Single substitutions in a nanobody designed against a Trichuris adenylate kinase

The target is the adenylate kinase isoenzyme 6 homolog from Trichuris.

Target sequence: MVRRSKPNFLIAGTPGTGKTTVCNRVVQLAPLELINLSNLAREHGFLKEFDDTFQCPVVDEDKLFSYVEKKLLQGNCIVDYHACDIFTPRTIDAVFVLRCDTEILYDRLVSRGYGPTKLQSNMECEIFDSLLEEAMNAFPHDHVFALKNNNEQDVEVNAKLIVSQYRSWKQPDDKRCSKKAGLCSSSE

Starting nanobody, numbered sequentially along its chain: QVQLQESGGGLVQPGGSLRLSCAASGRDLSSIRDGWFRQAPGKGREFVASIRRRTGRTDYTDSVKGRFTISRDNAKNTMYLQMNNLKPEDTATYYCARSVRSGGRGLPSFYYHWGQGTQVTVSS

Predicted structure:
């Protein structure tokens, strides 16, 4: 079992819910290493053919996550990515799923220039709670946090919450020994 | 270009079992998730189950949990849906599908490659 001195957090959510903005604020307040998966994929060329339907490149997940998992083993990361079910509880200690009111999200995606297909699919994703449900299926429920992120005040509140979780984080006890359990007191 | 072909459908009595197969031909380097959907007459396509290729993580709609099992044989490039304790409400055309996008686990609009469908009828 690999022990990390510091946690790894995932900030997930539908595109347009403010993941990058929250992550940027968190790293101003705490010394977490920011991993923006979309940027990494572009910078390292972990991309495949272009998806004409969604107007974005297809990510080479095997290359991207093999690279990222190496960094996650060291701990102290905050990961910016929309999806969570590619990760496991072995490498991600908590998932923060950003949520945005549909009227606000719609306006943001239109302003990004999303075409009708991409806009509709992302709105469906948020309306039907698809990413929150992914997180609840992939991680223990007490490690998943749903956070409203509609405006700049929400960004500040959410960033401070995430930093609070970071500063108070304690590693789970080792199955072989727990200092508080007394079963291993003679050896520790 | 990948092409998907379902097989294993048929007529079965309530309480019975079927195993659906979805064989893929052609090269598919981009797909990240395999899924099963079903469509009863007069309804839209309903999510049944999915499996994430990298992690093997499975997901199921509530009405099939504990009865259906999705699995994948990577060497044969084939996905399976084992359906046990079948009920009349499971009657539908079953489609296998593949997605190249994260984030849309149960949404048909995130699946780009679809099979032709196989009929499952659960009747006395």
């Amino acid at each position: 079992m690999v022990r990390r001195s510091k946690p790894n957090f995932l900030i997930a959510g539908t595109p347009g819910t403010g993941k990058t903005t929250v992550c940027n604020r968190v790293v101003q307040l705490a010394p977490l290493e920011l991993i923006n998966l979309s940027n990494l994929a572009r910078e390292h060329g972990f991309l495949k053919e272009f998806d004409d339907t969604f107007q974005c490149p297809v990510v080479d997940e095997d290359k991207l996550f093999s690279y990222v998992e190496k960094k996650l083993l060291q701990g102290n990361c905050i990961v910016d990515y929309h999806a969570c079910d590619i990760f496991t509880p072995r490498t991600i200690d908590a998932v923060f799923v950003l949520r945005c009111d549909t009227e606000i999200l719609y306006d943001r995606l239109v302003s990004r220039g999303y075409g009708p297909t991409k806009l509709q699919s992302n709105m469906e994703c948020e309306i039907f709670d698809s990413l929150l449900e992914e997180a609840m299926n992939a991680f223990p429920h007490d490690h998943v946090f749903a956070l409203k992120n509609n405006n700049e005040q929400d960004v500040e509140v959410n960033a401070k919450l995430i930093v609070s979780q970071y500063r108070s984080w304690k590693q789970p006890d080792d199955k072989r020994c727990s200092k508080k359990a007394g079963l291993c007191s003679s050896s520790e | 270009q990948v092409q998907l072909q379902e097989s294993g459908g048929g007529l079965v009595q309530p309480g019975g079992s079927l195993r659906l197969s979805c064989a893929a031909s052609g090269r598919d380097l981009s797909s990240i998730r395999d899924g099963w959907f079903r469509q009863a007459p007069g309804k839209g396509r309903e999510f049944v189950a999915s499996i994430r290729r990298r992690t093997g993580r499975t997901d199921y709609t509530d009405s099939v949990k504990g009865r259906f099992t999705i699995s994948r044989d990577n060497a044969k490039n084939t996905m399976y849906l084992q359906m046990n304790n079948l009920k009349p409400e499971d009657t539908a055309t079953y489609y296998c599908a593949r997605s190249v996008r994260s984030g849309g686990r149960g949404l048909p609009s995130f699946y780009y490659h679809w099979g032709q469908g196989t009929q499952v009828t659960v009747s006395s």

All structures and effects on binding described here are computed estimates, and none has been measured.

The Y112K variant is predicted to bind more avidly than the starting design. The original CDR3 tyrosine only grazes target F54, whereas lysine lies against both F54 and D51 and forms a salt bridge with the latter. Pairing a positive charge with this acidic part of the target probably outweighs the loss of a hydrogen bond from binder S102 to target E61. The variant becomes the template, the best design so far, on which further substitutions are made.

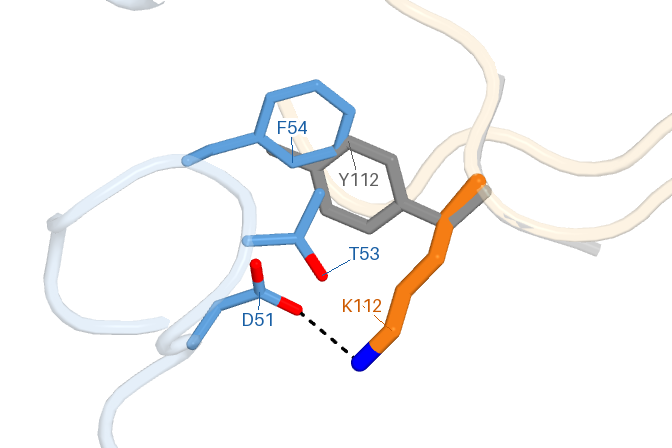
Y112K near target D51, T53 and F54, with the old side chain in gray, the new one in orange and target residues in blue. The close-ups each come from a single predicted structure, whose polar contacts are dashed; a bond that most other predictions lack is treated as absent in the text.

L107K is expected to weaken binding. In the template, this CDR3 leucine rests on target E124, C125 and F128. Lysine retains F128 and reaches E133 for a salt bridge, but leaves the other residues, while nearby binder S109 loses its hydrogen bond to target E124. The new charge pair apparently cannot replace a nonpolar side chain seated on this helical surface, and leucine is kept.

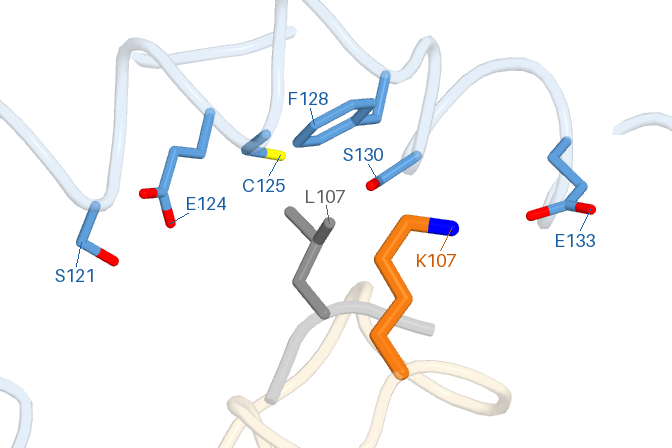
L107K with target S121, E124, C125, F128, S130 and E133.

R33Y renders the binder more potent in the prediction. The CDR1 arginine forms salt bridges with target D85 and E134; tyrosine instead lies against D85 and hydrogen-bonds to it. Target E134 finds new partners in the backbone of binder G104 and R105. The benefit may therefore come both from the fit of tyrosine and from CDR3 settling against E134. Y33 joins K112 in the template.

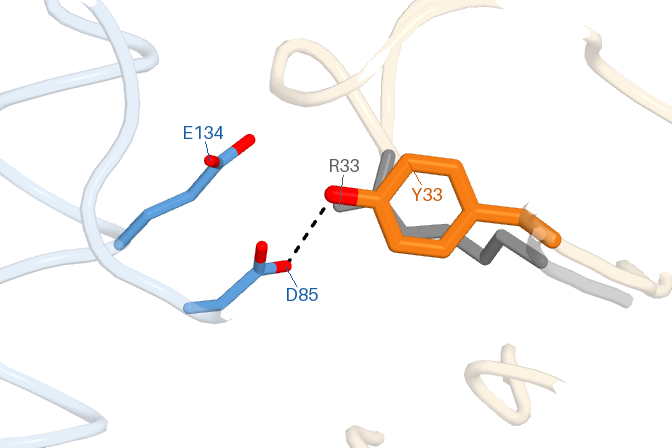
R33Y with target D85 and E134.

For S30F, the computed verdict is destabilizing for binding. Serine, in CDR1, hydrogen-bonds to target E49 and touches V58. Phenylalanine meets target K48, V58 and D60 but cannot supply that hydrogen bond. A large nonpolar ring seems poorly suited to such charged surroundings, despite its broader contact, and the template retains serine.

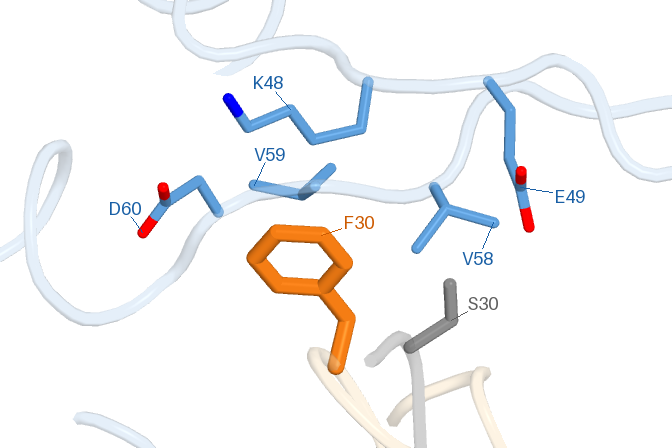
S30F with target K48, E49, V58, V59 and D60.

The reversion K112Y seems to hurt predicted binding severely. Tyrosine settles against target T53 and F54, giving up the salt bridge between lysine and D51, and binder R101 loses its hydrogen bond to target N122. As in the first variant, the likely explanation is that a positive charge serves better here than an aromatic ring. Lysine stays.

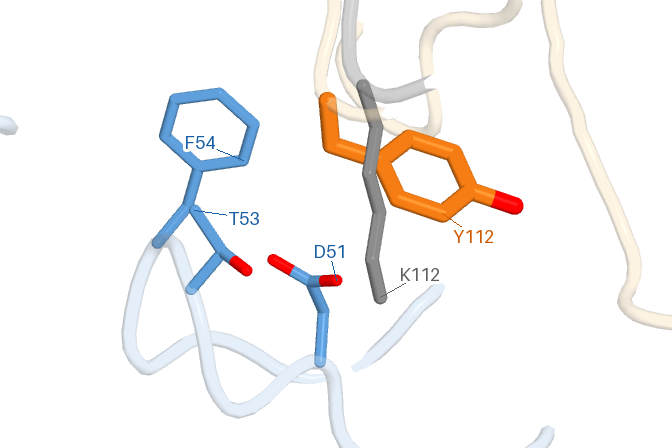
K112Y with target D51, T53 and F54.

The L29F mutant looks essentially equivalent to the template in modelled binding. This CDR1 position hydrogen-bonds to target K48 through its backbone, and does so with either residue. Since neither side chain engages the target, exchanging one hydrophobic group for another presumably matters little. The template keeps leucine.

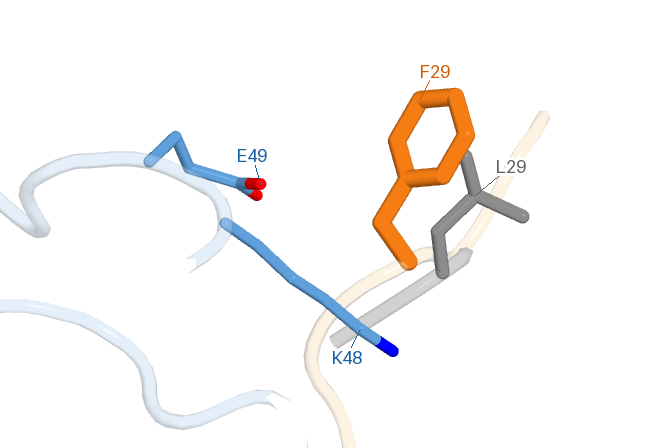
L29F with target K48 and E49.

The R101P variant is likely to bind far less avidly than the template. The CDR3 arginine lies against target F54 and hydrogen-bonds to S121 and N122, whereas proline preserves only the F54 contact. Its binder neighbors are also disturbed: V100 leaves target V58, and S102 loses its backbone hydrogen bond to target H82. Proline removes a long polar side chain and constrains the backbone, and either effect could contribute. Arginine is retained.

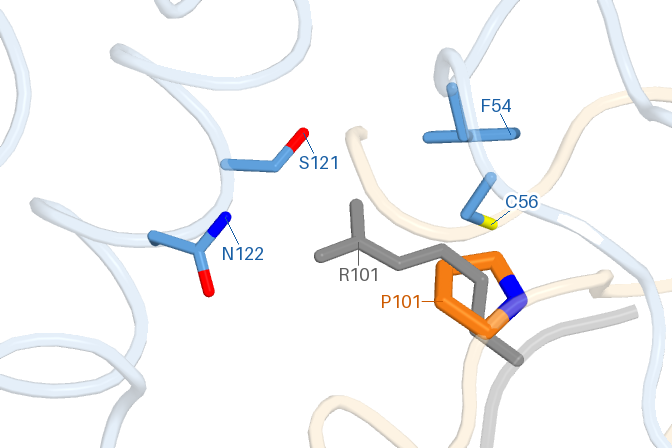
R101P with target F54, C56, S121 and N122.

R52V is predicted to strengthen binding. The CDR2 arginine forms salt bridges with target E61 and D85 and lies against D85 and I86; valine keeps only a nonpolar contact with D85. Elsewhere, binder R53 gains a salt bridge with target D62, T55 reaches target T88, and S30 hydrogen-bonds to target K48, although binder R101 lets go of target S121 and N122. A compact residue may allow the surrounding loop to fit more closely, compensating for the lost charge pairs. V52 is carried forward with Y33 and K112.

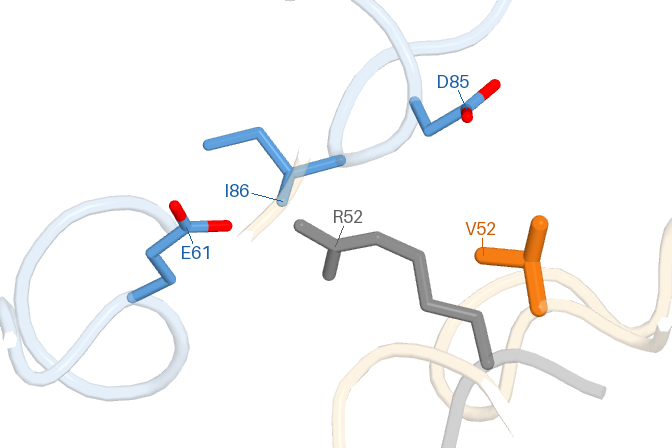
R52V with target E61, D85 and I86.

S102A renders the modelled binder less potent. This CDR3 serine hydrogen-bonds to target E61 and H82 through its backbone, and to E61 through its hydroxyl as well. Alanine keeps the H82 bond and touches target Y81, but loses the bonds to E61. Binder R57 also loses its salt bridge with target D85 and its hold on N137. A small hydrogen-bond donor appears preferable beside the E61 carboxylate, so serine remains.

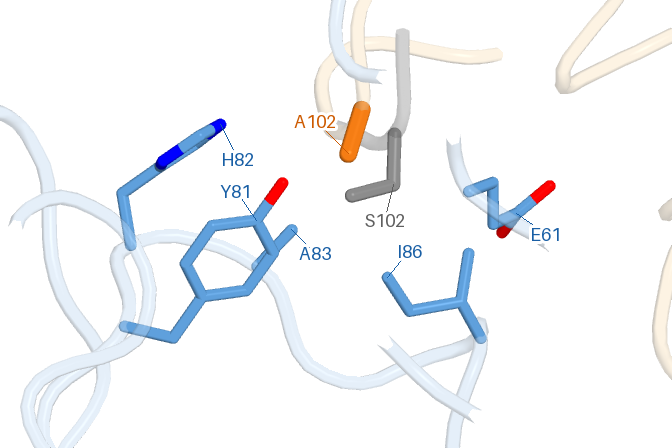
S102A with target E61, Y81, H82, A83 and I86.

The reversion Y33R is assessed as destabilizing for predicted binding. Arginine restores the salt bridges with target D85 and E134 in place of the tyrosine contacts with D85. Meanwhile, binder R57 loses its own salt bridge with D85 and its hydrogen bond to target N137, turning to the target backbone at C84 and F87. The arginines may compete for the same carboxylate, whereas neutral tyrosine can share it. The template keeps Y33.

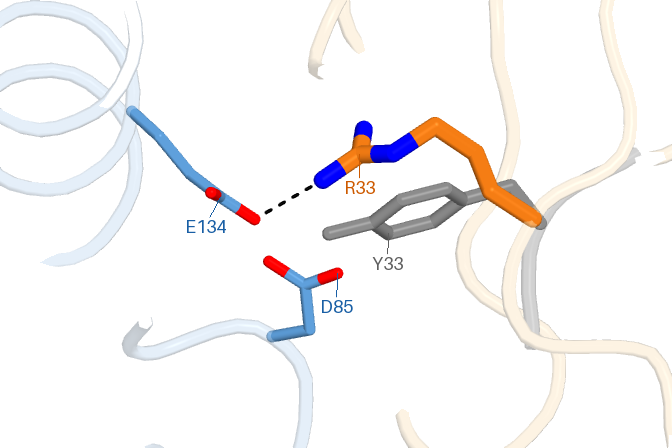
Y33R with target D85 and E134.

The F110L change seems to do substantial harm to computed binding. The CDR3 phenylalanine spans target F54, S121 and C125, while leucine makes only glancing contact with F54. Binder R101 also loses a salt bridge with target D51, which binder K112 takes up. Hydrophobicity alone is evidently insufficient, and the reach and flat face of the ring are probably needed to fill this site. Phenylalanine is kept.

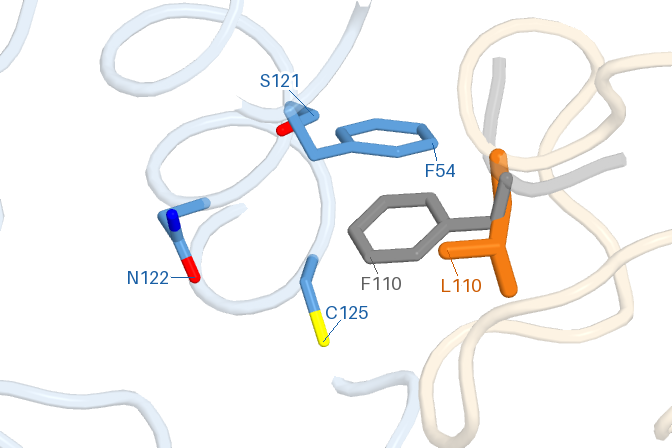
F110L with target F54, S121, N122 and C125.

The Y33F mutant looks like a step backward for predicted binding. Without the hydroxyl, the hydrogen bond to target D85 disappears and the ring scarcely reaches that residue. Together with the arginine comparisons, this suggests that position 33 benefits from a ring and a neutral hydrogen-bond donor in combination. Tyrosine remains in the template.

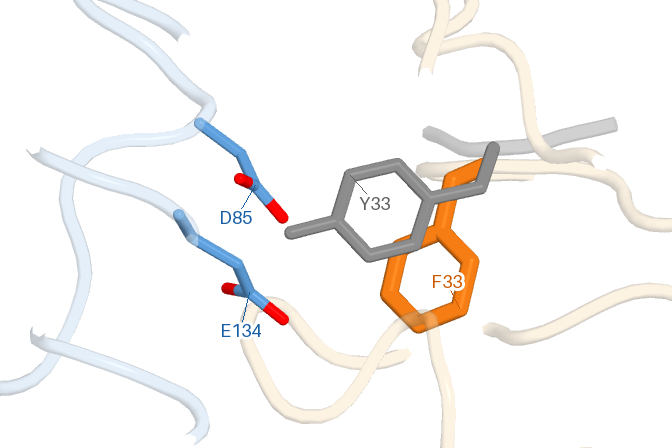
Y33F with target D85 and E134.

The D28Q variant is expected to bind about as well as the template. The CDR1 aspartate sits near target E49, a potentially repulsive pairing, and glutamine removes the charge without forming a lasting contact. Hydrogen bonds from binder R57 to target N137 and from the binder S102 backbone to target E61 are also lost. The repulsion may be mild, or its relief may be offset by these losses. The substitution is not adopted.

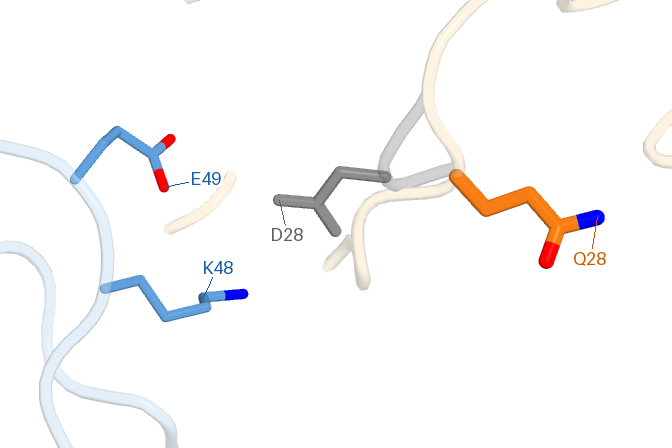
D28Q with target K48 and E49.

V52L greatly weakens binding in the model. Leucine contacts target I86 instead of D85, while binder T55 leaves target T88 and binder S30 loses its hydrogen bond to target K48. Both of those contacts appeared with valine, which suggests that the larger side chain undoes the closer fit. Size is only a partial explanation, since arginine is longer still, and shape may matter too. Valine stays.

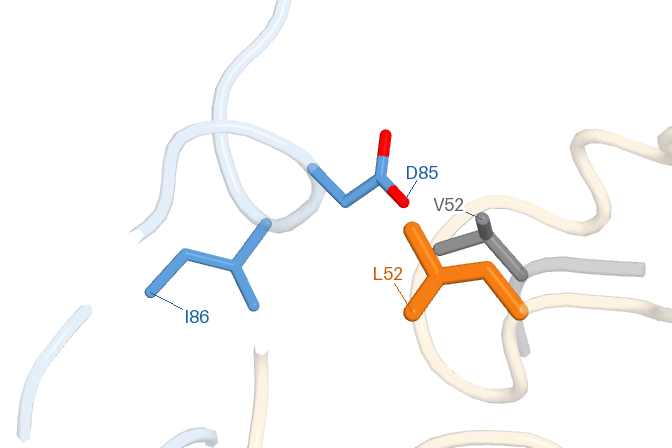
V52L with target D85 and I86.

S30D leaves the binder about as potent as before in the prediction. Aspartate converts the hydrogen bond between serine and target K48 into a salt bridge, but also brings a negative charge near target D62. The attraction and repulsion plausibly cancel. Either small polar residue thus seems acceptable where phenylalanine is not, and serine is retained.

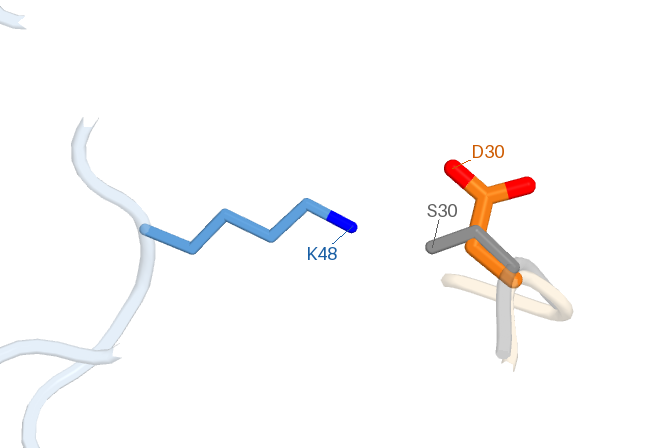
S30D with target K48.

The best design overall carries R33Y, R52V and Y112K. It is predicted to bind far better than the starting nanobody, and its interface is modelled with confidence.

Final sequence: QVQLQESGGGLVQPGGSLRLSCAASGRDLSSIYDGWFRQAPGKGREFVASIVRRTGRTDYTDSVKGRFTISRDNAKNTMYLQMNNLKPEDTATYYCARSVRSGGRGLPSFYKHWGQGTQVTVSS

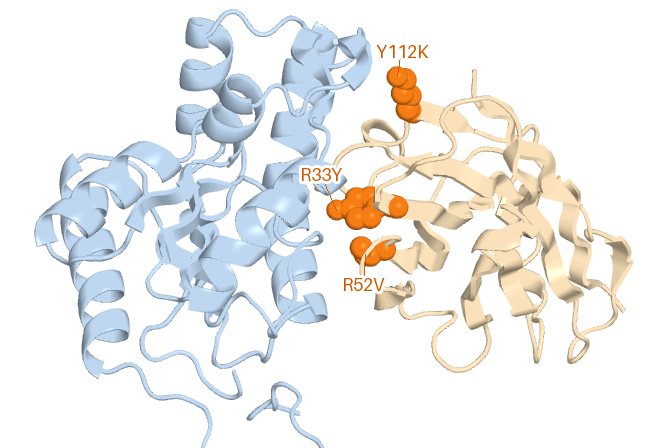
The final complex, with the target in pale blue, the binder in pale orange and side chains that differ from the start as orange spheres.

The predictions favor a binder that covers the nonpolar parts of this target while meeting its acidic residues selectively. In CDR3, the surface formed by target F54, S121, E124 and C125 is best served by phenylalanine at binder position 110 and leucine at 107. Arginine at 101 and lysine at 112 suit the adjacent acidic residues, pairing in the final model with target D51 and E49, respectively. Serine at 102 supplies a small donor for target E61. Around target D85, the preferred arrangement is tyrosine at 33 and compact valine at 52, with the salt bridges provided by binder R57 and R105. Position 30 suits a small polar residue, while 28 and 29 tolerate the substitutions tried.

The models disfavor proline at 101, alanine at 102, lysine at 107, leucine at 52 or 110, phenylalanine at 30 or 33, and tyrosine at 112. They also argue against placing a positive charge beside every carboxylate: at 33, 52 and 107, a well-fitting neutral residue is predicted to bind better than one that forms salt bridges.